# Substitutions in a minibinder against a Colwellia DUF2383 protein

The target is a DUF2383 domain-containing protein from Colwellia.

Target sequence: MRFHQIKEIYQHIKDVNREFETFCQQLLKKTKDERLRMFIHYLIDKQDGNNDYLDTLIKSESHKVTDSWVDEDIEHGLAKKFIEYKQQTILSIDEILAINIEIIETINDWLLLIVDLSTNQTVKEHILDLIERQSQQSHKLVHSAHRMDDM

Starting binder sequence: SYEEILYENYLKLLSVMKTGPSEENKKILEEVLPIAEEILKEDPGNQSAKVQIKVAKRLLKRMQ

Here is the predicted structure of the unmutated complex.
Amino acid sequence: MRFHQIKEIYQHIKDVNREFETFCQQLLKKTKDERLRMFIHYLIDKQDGNNDYLDTLIKSESHKVTDSWVDEDIEHGLAKKFIEYKQQTILSIDEILAINIEIIETINDWLLLIVDLSTNQTVKEHILDLIERQSQQSHKLVHSAHRMDDM
Amino acid sequence: SYEEILYENYLKLLSVMKTGPSEENKKILEEVLPIAEEILKEDPGNQSAKVQIKVAKRLLKRMQ
């Protein structure tokens, strides 16, 4: 994927979050276990909240990130991961949690490369803040899964 | 575990990127890089290790 503005980065992340949300909606059609269904609904709500936050960032003034393309190996790796996820039989909270964490980490790895490529200090600071927010959300997801398992 | 070690490395990389070139940050990168390289040897498909190696090497070149 190629882009010039930080808004395009935020939009790309929204698109990934929507793809995961769609995956979760399809999984709900196949899932009868009530604990797993509750956790999947929680994940869907988190994607909605994440995309609402990204919408607030998109309203910000546009900044250029780079004049060139982003490392597509990270993007192609994520597309392959979604193909693999759709083929899995998911029966536990730990299994869907692992998928969501892997997506968050893949996004953050991609963002780390963009920070490294960026020539704009304001863009670097904004992307670093997003990385930290997403890392905190990943840790909260693990905590939430442990609480549901304890039930 | 590799995940916890890579996460600690990741936080160090973020700190280096936030604070910029310095002798302290150069030493941090010299610590981060071999850790990520060792994990990649043990787990050749580890994407986070690949990214950390790439970023750490680029940052070190900028501090030459």
């Amino acid at each position: 994927m190629r882009f010039h503005q930080i808004k395009e980065i935020y939009q790309h992340i929204k698109d990934v979050n929507r793809e995961f949300e769609t995956f979760c909606q399809q999984l709900l059609k196949k899932t009868k276990d009530e604990r797993l269904r509750m956790f999947i609904h929680y994940l869907i709500d988190k994607q909605d909240g994440n995309n609402d936050y990204l919408d607030t960032l998109i309203k910000s003034e546009s900044h250029k990130v780079t004049d060139s393309w982003v490392d597509e190996d990270i993007e192609h790796g994520l597309a392959k991961k979604f193909i693999e996820y759709k083929q899995q039989t998911i029966l536990s909270i730990d299994e869907i949690l692992a998928i969501n964490i892997e997506i968050i980490e893949t996004i953050n790895d991609w963002l780390l490369l963009i920070v490294d490529l960026s020539t704009n200090q304001t863009v670097k600071e904004h992307i670093l803040d997003l990385i930290e927010r997403q890392s905190q959300q990943s840790h909260k997801l693990v905590h939430s899964a442990h609480r549901m398992d304890d039930m | 575990s590799y995940e916890e070690i890579l996460y600690e490395n990741y936080l160090k990389l973020l700190s280096v990127m936030k604070t910029g070139p310095s002798e302290e940050n150069k030493k941090i990168l010299e610590e981060v890089l071999p850790i990520a390289e060792e994990i990649l040897k043990e787990d050749p498909g580890n994407q986070s290790a690949k990214v950390q190696i790439k970023v750490a090497k680029r940052l070190l070149k900028r501090m030459q």

All structures and binding outcomes here are computed predictions, not experimental measurements.

## Y10F

Q: In the binder's first helix, Tyr10 hydrogen-bonds to the target's Asn108 and lies against Leu112 and Ile131. What does removing its hydroxyl do?

A: Predicted binding is improved, and this mutant becomes the running best. Phe10 touches the same target residues without the hydrogen bond, suggesting that the hydroxyl does not repay the cost of shedding its water.

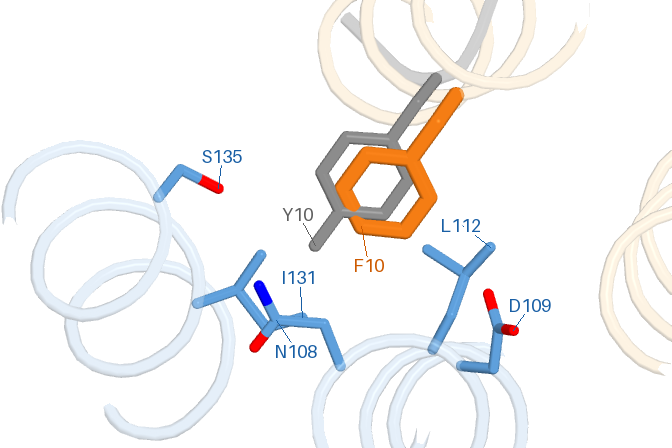
Y10F near the target's Asn108, Leu112 and Ile131, with the old side chain gray, the new one orange and target residues blue. Each close-up shows one of several predicted models, with close polar atoms joined by dashes; only those that persist from model to model count as bonds in the text.

## M17Y

Q: Further along that helix, Met17 rests on the target's Leu112, Val115, Asp116 and Leu128. How does tyrosine compare?

A: The modelled interaction gets weaker, so Met17 stays. Tyr17 keeps those contacts and hydrogen-bonds to Asp116, but the binder's Arg62 ends up near the target's Lys124. Repulsion between these positive charges may contribute.

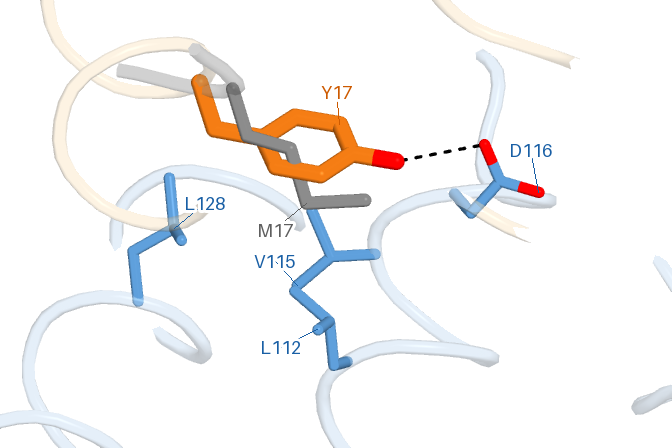
M17Y among the target's Leu112, Val115, Asp116 and Leu128.

## L14I and M17Y

Q: The binder's Leu14, a turn from Met17, touches the target's Ile131. What happens when L14I accompanies M17Y?

A: The pair is predicted to be beneficial, and both substitutions enter the running best. Ile14 reaches the target's Leu128 as well as Ile131, and Tyr17 again bonds to Asp116. Since M17Y alone is disfavored, isoleucine makes the difference in this setting, perhaps by fitting better beside the ring. L14I is not tested alone.

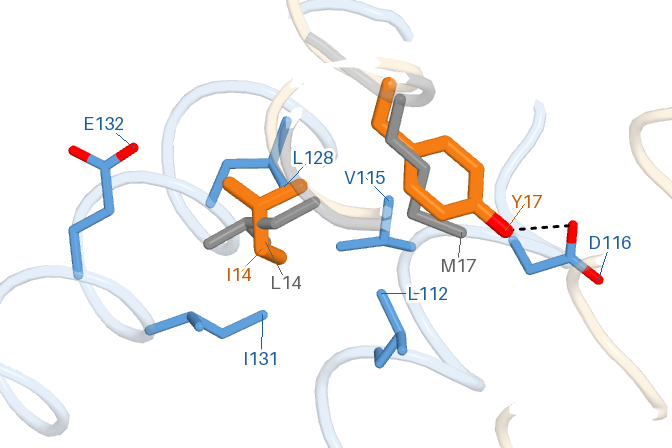
L14I and M17Y with the target's Leu112, Asp116, Leu128 and Ile131.

## K54N

Q: In the binder's third helix, Lys54 only grazes the target's Leu113 in the running best. What follows from substituting asparagine?

A: Predicted binding is much weaker, and lysine is retained. Asn54 has no stable target contact, which hardly explains so large a drop. Lys54 does pair with the target's Asp71 in the starting model, so its charge may matter.

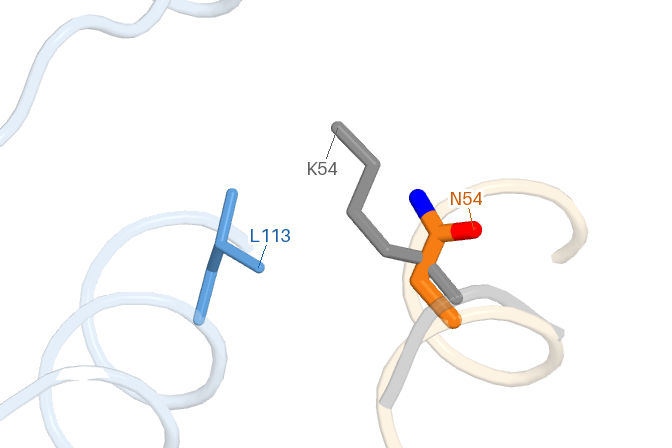
K54N beside the target's Leu113.

## V51A

Q: Val51, also in the binder's third helix, sits against the target's Asp109 and Leu113. How does the smaller alanine fare?

A: It is strongly disfavored by the calculation, leaving Val51 in place. No reliable binding pose emerges. Trimming the side chain probably removes important nonpolar packing against Leu113.

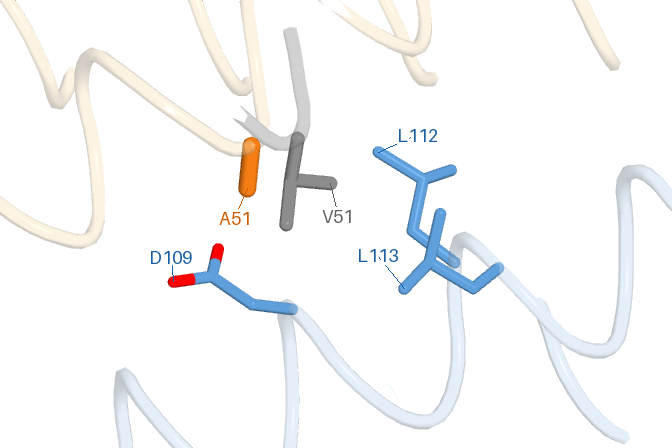
V51A near the target's Asp109, Leu112 and Leu113.

## I14E and R58E

Q: The binder's Ile14 touches the target's Leu128 and Ile131, while Arg58 in the third helix forms a salt bridge with Asp116. What if both become glutamate?

A: Predicted binding is sharply reduced, and neither substitution is kept. The mutant cannot be placed with confidence. Glu14 would put charge on a hydrophobic patch and Glu58 would face a like charge, but their effects cannot be separated.

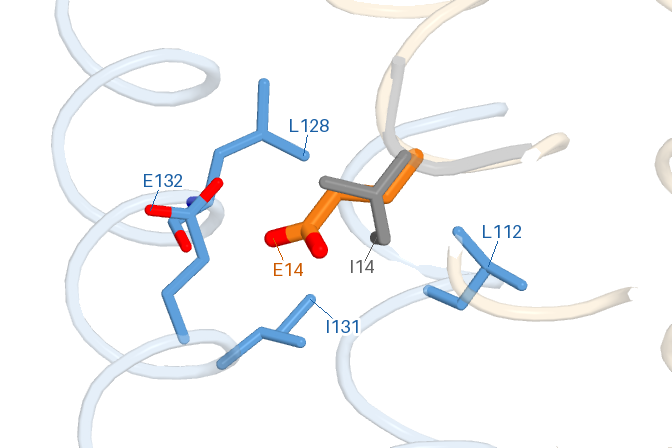
I14E superimposed near the target's Leu128, Ile131 and Glu132.

## V55N

Q: The binder's Val55 meets the target's Leu112 and Asp116 from the third helix. What does a polar asparagine do here?

A: The substitution is predicted to be roughly neutral, and the running best stands. The binder shifts: Asn55 touches only Leu112 and Tyr17 leaves Asp116, while Lys18 gains a salt bridge to the target's Asp129. Gains and losses may cancel.

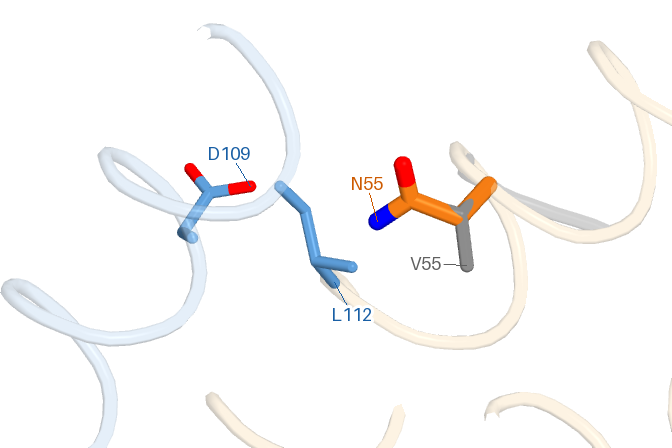
V55N by the target's Asp109 and Leu112, with the old binder overlaid on the mutant's pose.

## V51T

Q: Threonine resembles valine, with a hydroxyl replacing a methyl. How does it do at binder position 51, against the target's Asp109 and Leu113?

A: The modelled interaction gets much weaker, so valine remains. Thr51 touches the same residues, and the likely cost is burying a polar group. Taken with V51A, this suggests that both bulk and nonpolar character matter here.

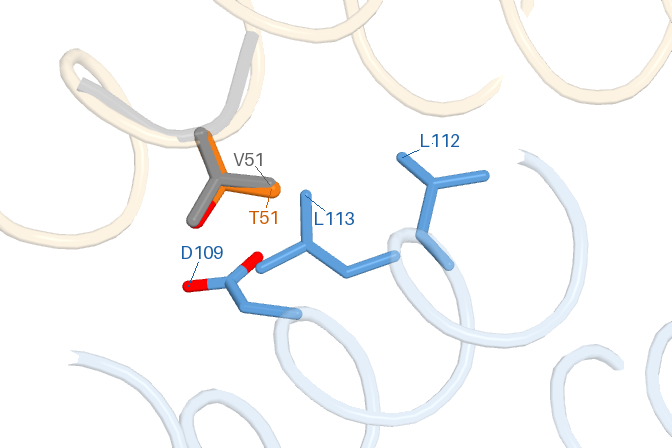
V51T facing the target's Asp109, Leu112 and Leu113.

## Y7L

Q: Early in the binder's first helix, Tyr7 lies against the target's Ser135 and His139 and hydrogen-bonds to the histidine. What is the effect of leucine?

A: Y7L is predicted to be deleterious and is dropped. Leu7 makes no lasting target contact, probably because it lacks the ring's reach.

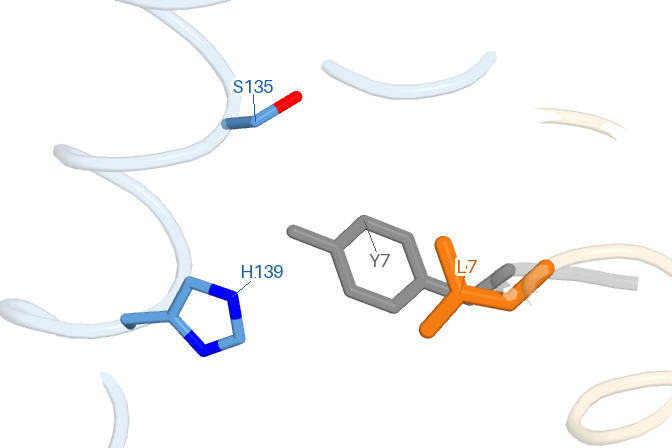
Y7L alongside the target's Ser135 and His139.

## F10I and K18L

Q: The binder's Phe10 touches the target's Asn108, Leu112 and Ile131, while Lys18 lies on Leu128 and pairs with Glu132. How do isoleucine and leucine fare in their places?

A: Predicted binding is far weaker, and the running best is unchanged. The binder docks differently, with Ile10 on the target's Leu113, Asp116 and Leu117, and Leu18 by Ile74 and Gly77. Losing the ring, the salt bridge or both may undermine the original pose.

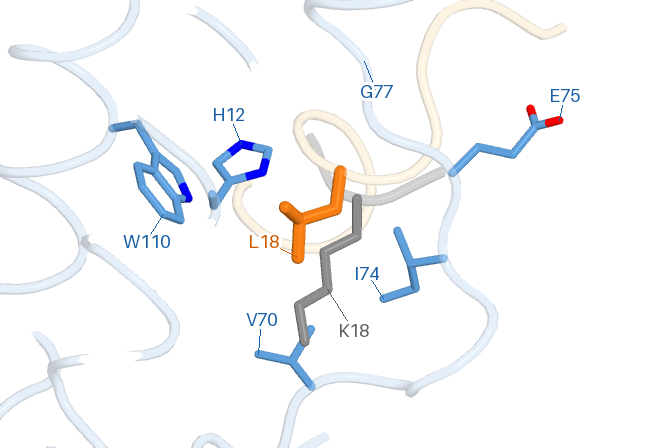
K18L near the target's Ile74 and Gly77, with the old binder overlaid on the mutant's pose.

## F10R

Q: What happens if the binder's Phe10, against the target's Asn108, Leu112 and Ile131, becomes a positively charged arginine?

A: The modelled interaction gets much stronger, making this mutant the running best. Arg10 still touches Asn108 and Ile131 and forms salt bridges with the target's Glu105 and Asp109. Its long stem apparently preserves packing while its tip reaches acids that phenylalanine cannot pair with. Elsewhere, the binder's Lys18, Gln47 and Val51 gain contacts with the target's Asp129, Asp109 and Leu112, respectively.

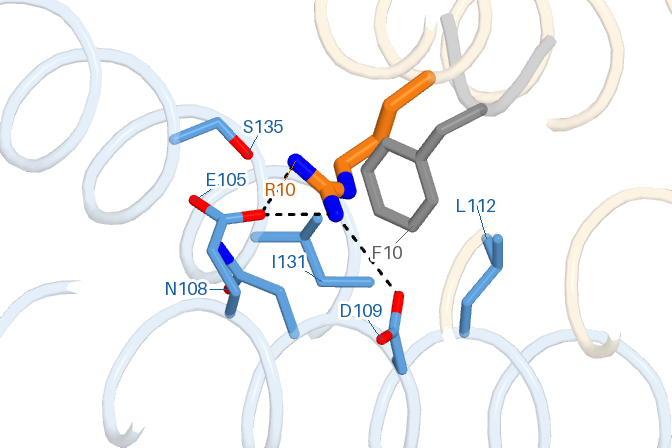
F10R with the target's Glu105, Asn108, Asp109 and Ile131.

## R10N and I14W

Q: The binder's Arg10 pairs with the target's Glu105 and Asp109, and Ile14 now touches Leu128, Ile131 and Glu132. What do asparagine at 10 and tryptophan at 14 do together?

A: The calculation strongly disfavors the pair, and both are discarded. There is no trustworthy pose. Asparagine cannot form salt bridges and tryptophan may crowd the interface, so either could be responsible.

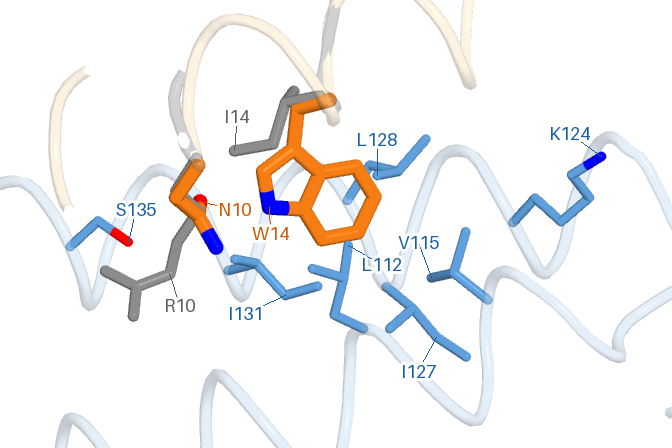
R10N and I14W superimposed near the target's Leu112, Leu128 and Ile131.

## Y7S and V55W

Q: The binder's Tyr7 rests on the target's Ser135 and His139, and Val55 on Leu112 and Asp116. How does a mutant with Y7S and V55W compare?

A: Predicted binding is greatly reduced, so Tyr7 and Val55 stay. The pose is uncertain. Serine may be too short and tryptophan too bulky, though neither is tested alone.

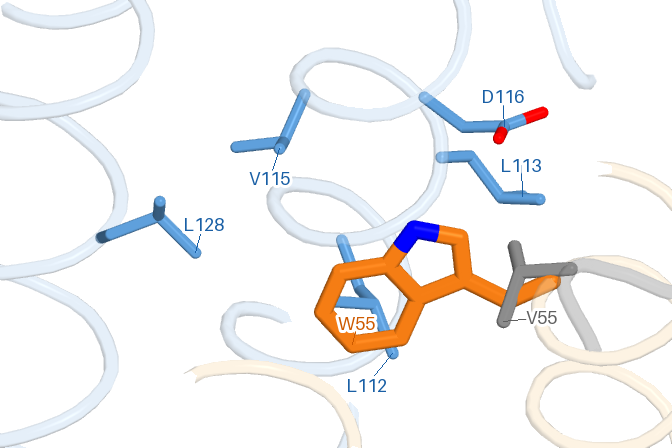
V55W superimposed near the target's Leu112, Leu113 and Asp116.

## Y17F

Q: The binder's Tyr17 covers the target's Leu112, Val115, Asp116 and Leu128 and hydrogen-bonds to Asp116. What is the effect of removing its hydroxyl?

A: Predicted binding is essentially unchanged, and the running best keeps tyrosine. Phe17 retains the packing without the hydrogen bond, so that bond appears to add little.

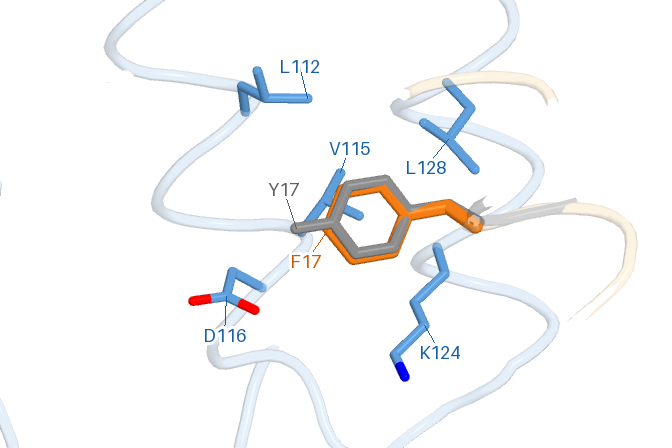
Y17F against the target's Leu112, Val115, Asp116 and Leu128.

## Y7F and K18L

Q: The binder's Tyr7 touches the target's Ser135 and His139, while Lys18 lies on Leu128 and pairs with Asp129 and Glu132. What follows from Y7F with K18L?

A: The combination is predicted to be highly deleterious and is not kept. No dependable pose is found. Both mutants containing K18L fare badly, hinting that its lost charge matters, but each carries another substitution.

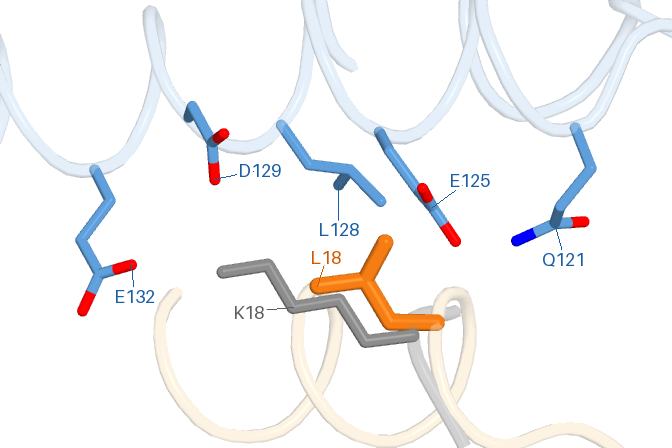
K18L superimposed near the target's Leu128, Asp129 and Glu132.

## Q47M

Q: In the binder's third helix, Gln47 touches the target's loop-adjacent Ile74 and hydrogen-bonds to Asp109. How does methionine compare?

A: Predicted binding is weaker, so glutamine stays. Met47 still touches Ile74 but cannot donate a hydrogen bond to Asp109, which plausibly explains the loss.

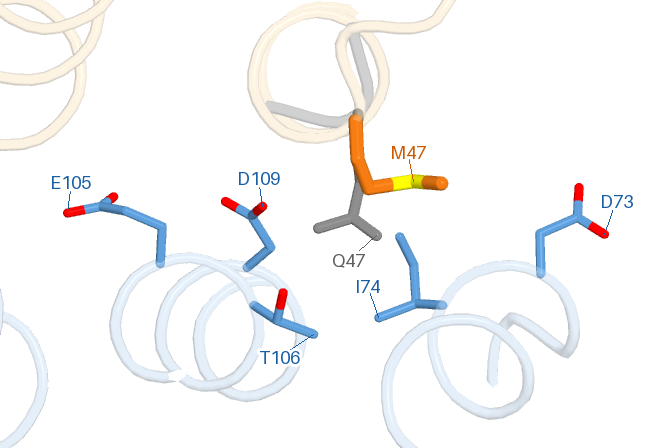
Q47M near the target's Ile74 and Asp109.

## I14V

Q: The binder's Ile14 contacts the target's Leu128, Ile131 and Glu132. What does shortening it to valine do?

A: I14V is predicted to be about neutral, and Ile14 remains. Val14 touches only Leu128. That contact, shared by isoleucine and valine but not the original leucine, may be the one that counts.

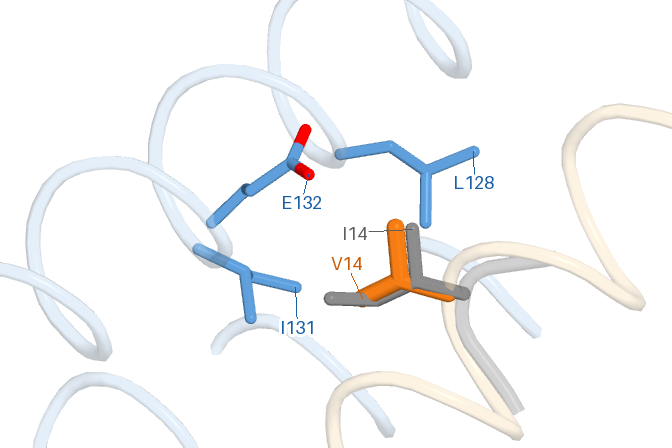
I14V beside the target's Leu128, Ile131 and Glu132.

## R58F

Q: The binder's Arg58 lies against the target's Asp116 and forms a salt bridge with it. What happens with phenylalanine?

A: The modelled interaction gets far weaker, and arginine is retained. Phe58 touches the target's Trp69 and Asp116, but the salt bridge is gone and the binder's Tyr17, Gln47 and Val55 lose contacts. Aromatic packing seems a poor replacement for the charge pair.

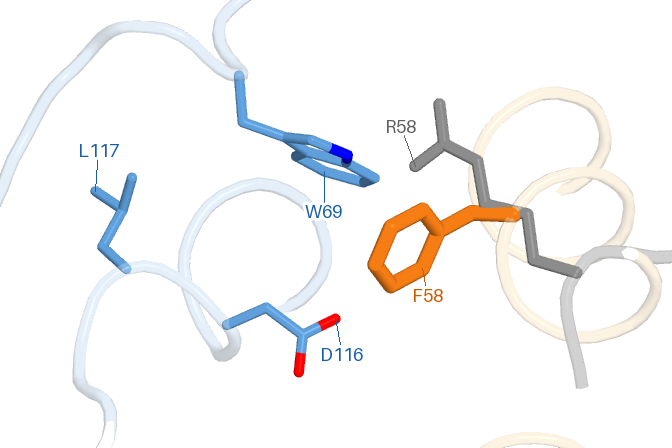
R58F with the target's Trp69, Asp116 and Leu117.

## The resulting design

The overall best carries Y10R (by way of phenylalanine), L14I and M17Y. Its interface is modelled with confidence, and its predicted binding is far stronger than the starting binder's.

Final binder sequence: SYEEILYENRLKLISVYKTGPSEENKKILEEVLPIAEEILKEDPGNQSAKVQIKVAKRLLKRMQ

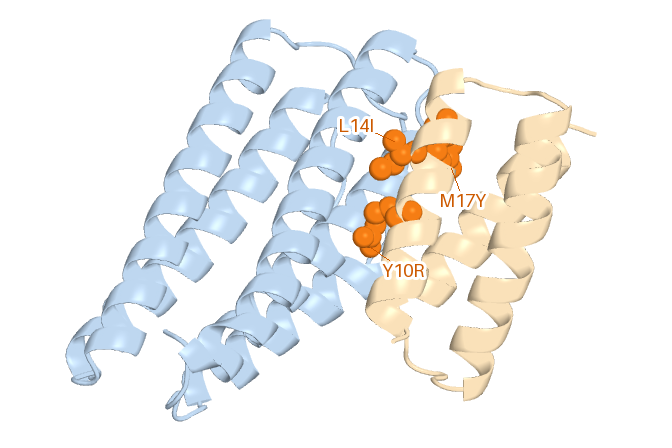
The final complex, with the target pale blue, the binder pale orange and side chains that differ from the start as orange spheres.

## What this target wants from a binder

The predictions favor nonpolar packing on the target's Leu112, Leu113, Val115, Leu128 and Ile131, bordered by positive charges. For packing, they favor valine at binder position 51 and isoleucine or valine at 14. With Ile14, tyrosine and phenylalanine serve about equally at 17. Position 55 accepts valine or, with a shifted pose, asparagine.

For charge, they favor Arg10 facing the target's Glu105 and Asp109, Arg58 facing Asp116, and Lys54 near Asp71. The binder's Lys18 also pairs with the target's Asp129 and Glu132, though its contribution is never isolated. Tyr7 against the target's His139 and Gln47 bonding to Asp109 are favored as well.

The calculations argue against a smaller or polar side chain at binder position 51, removing the charge at 54 or 58, leucine at 7 and methionine at 47. Glutamate at 14 or 58, tryptophan at 14 or 55, and leucine at 18 are also suspect, but only on the evidence of double mutants.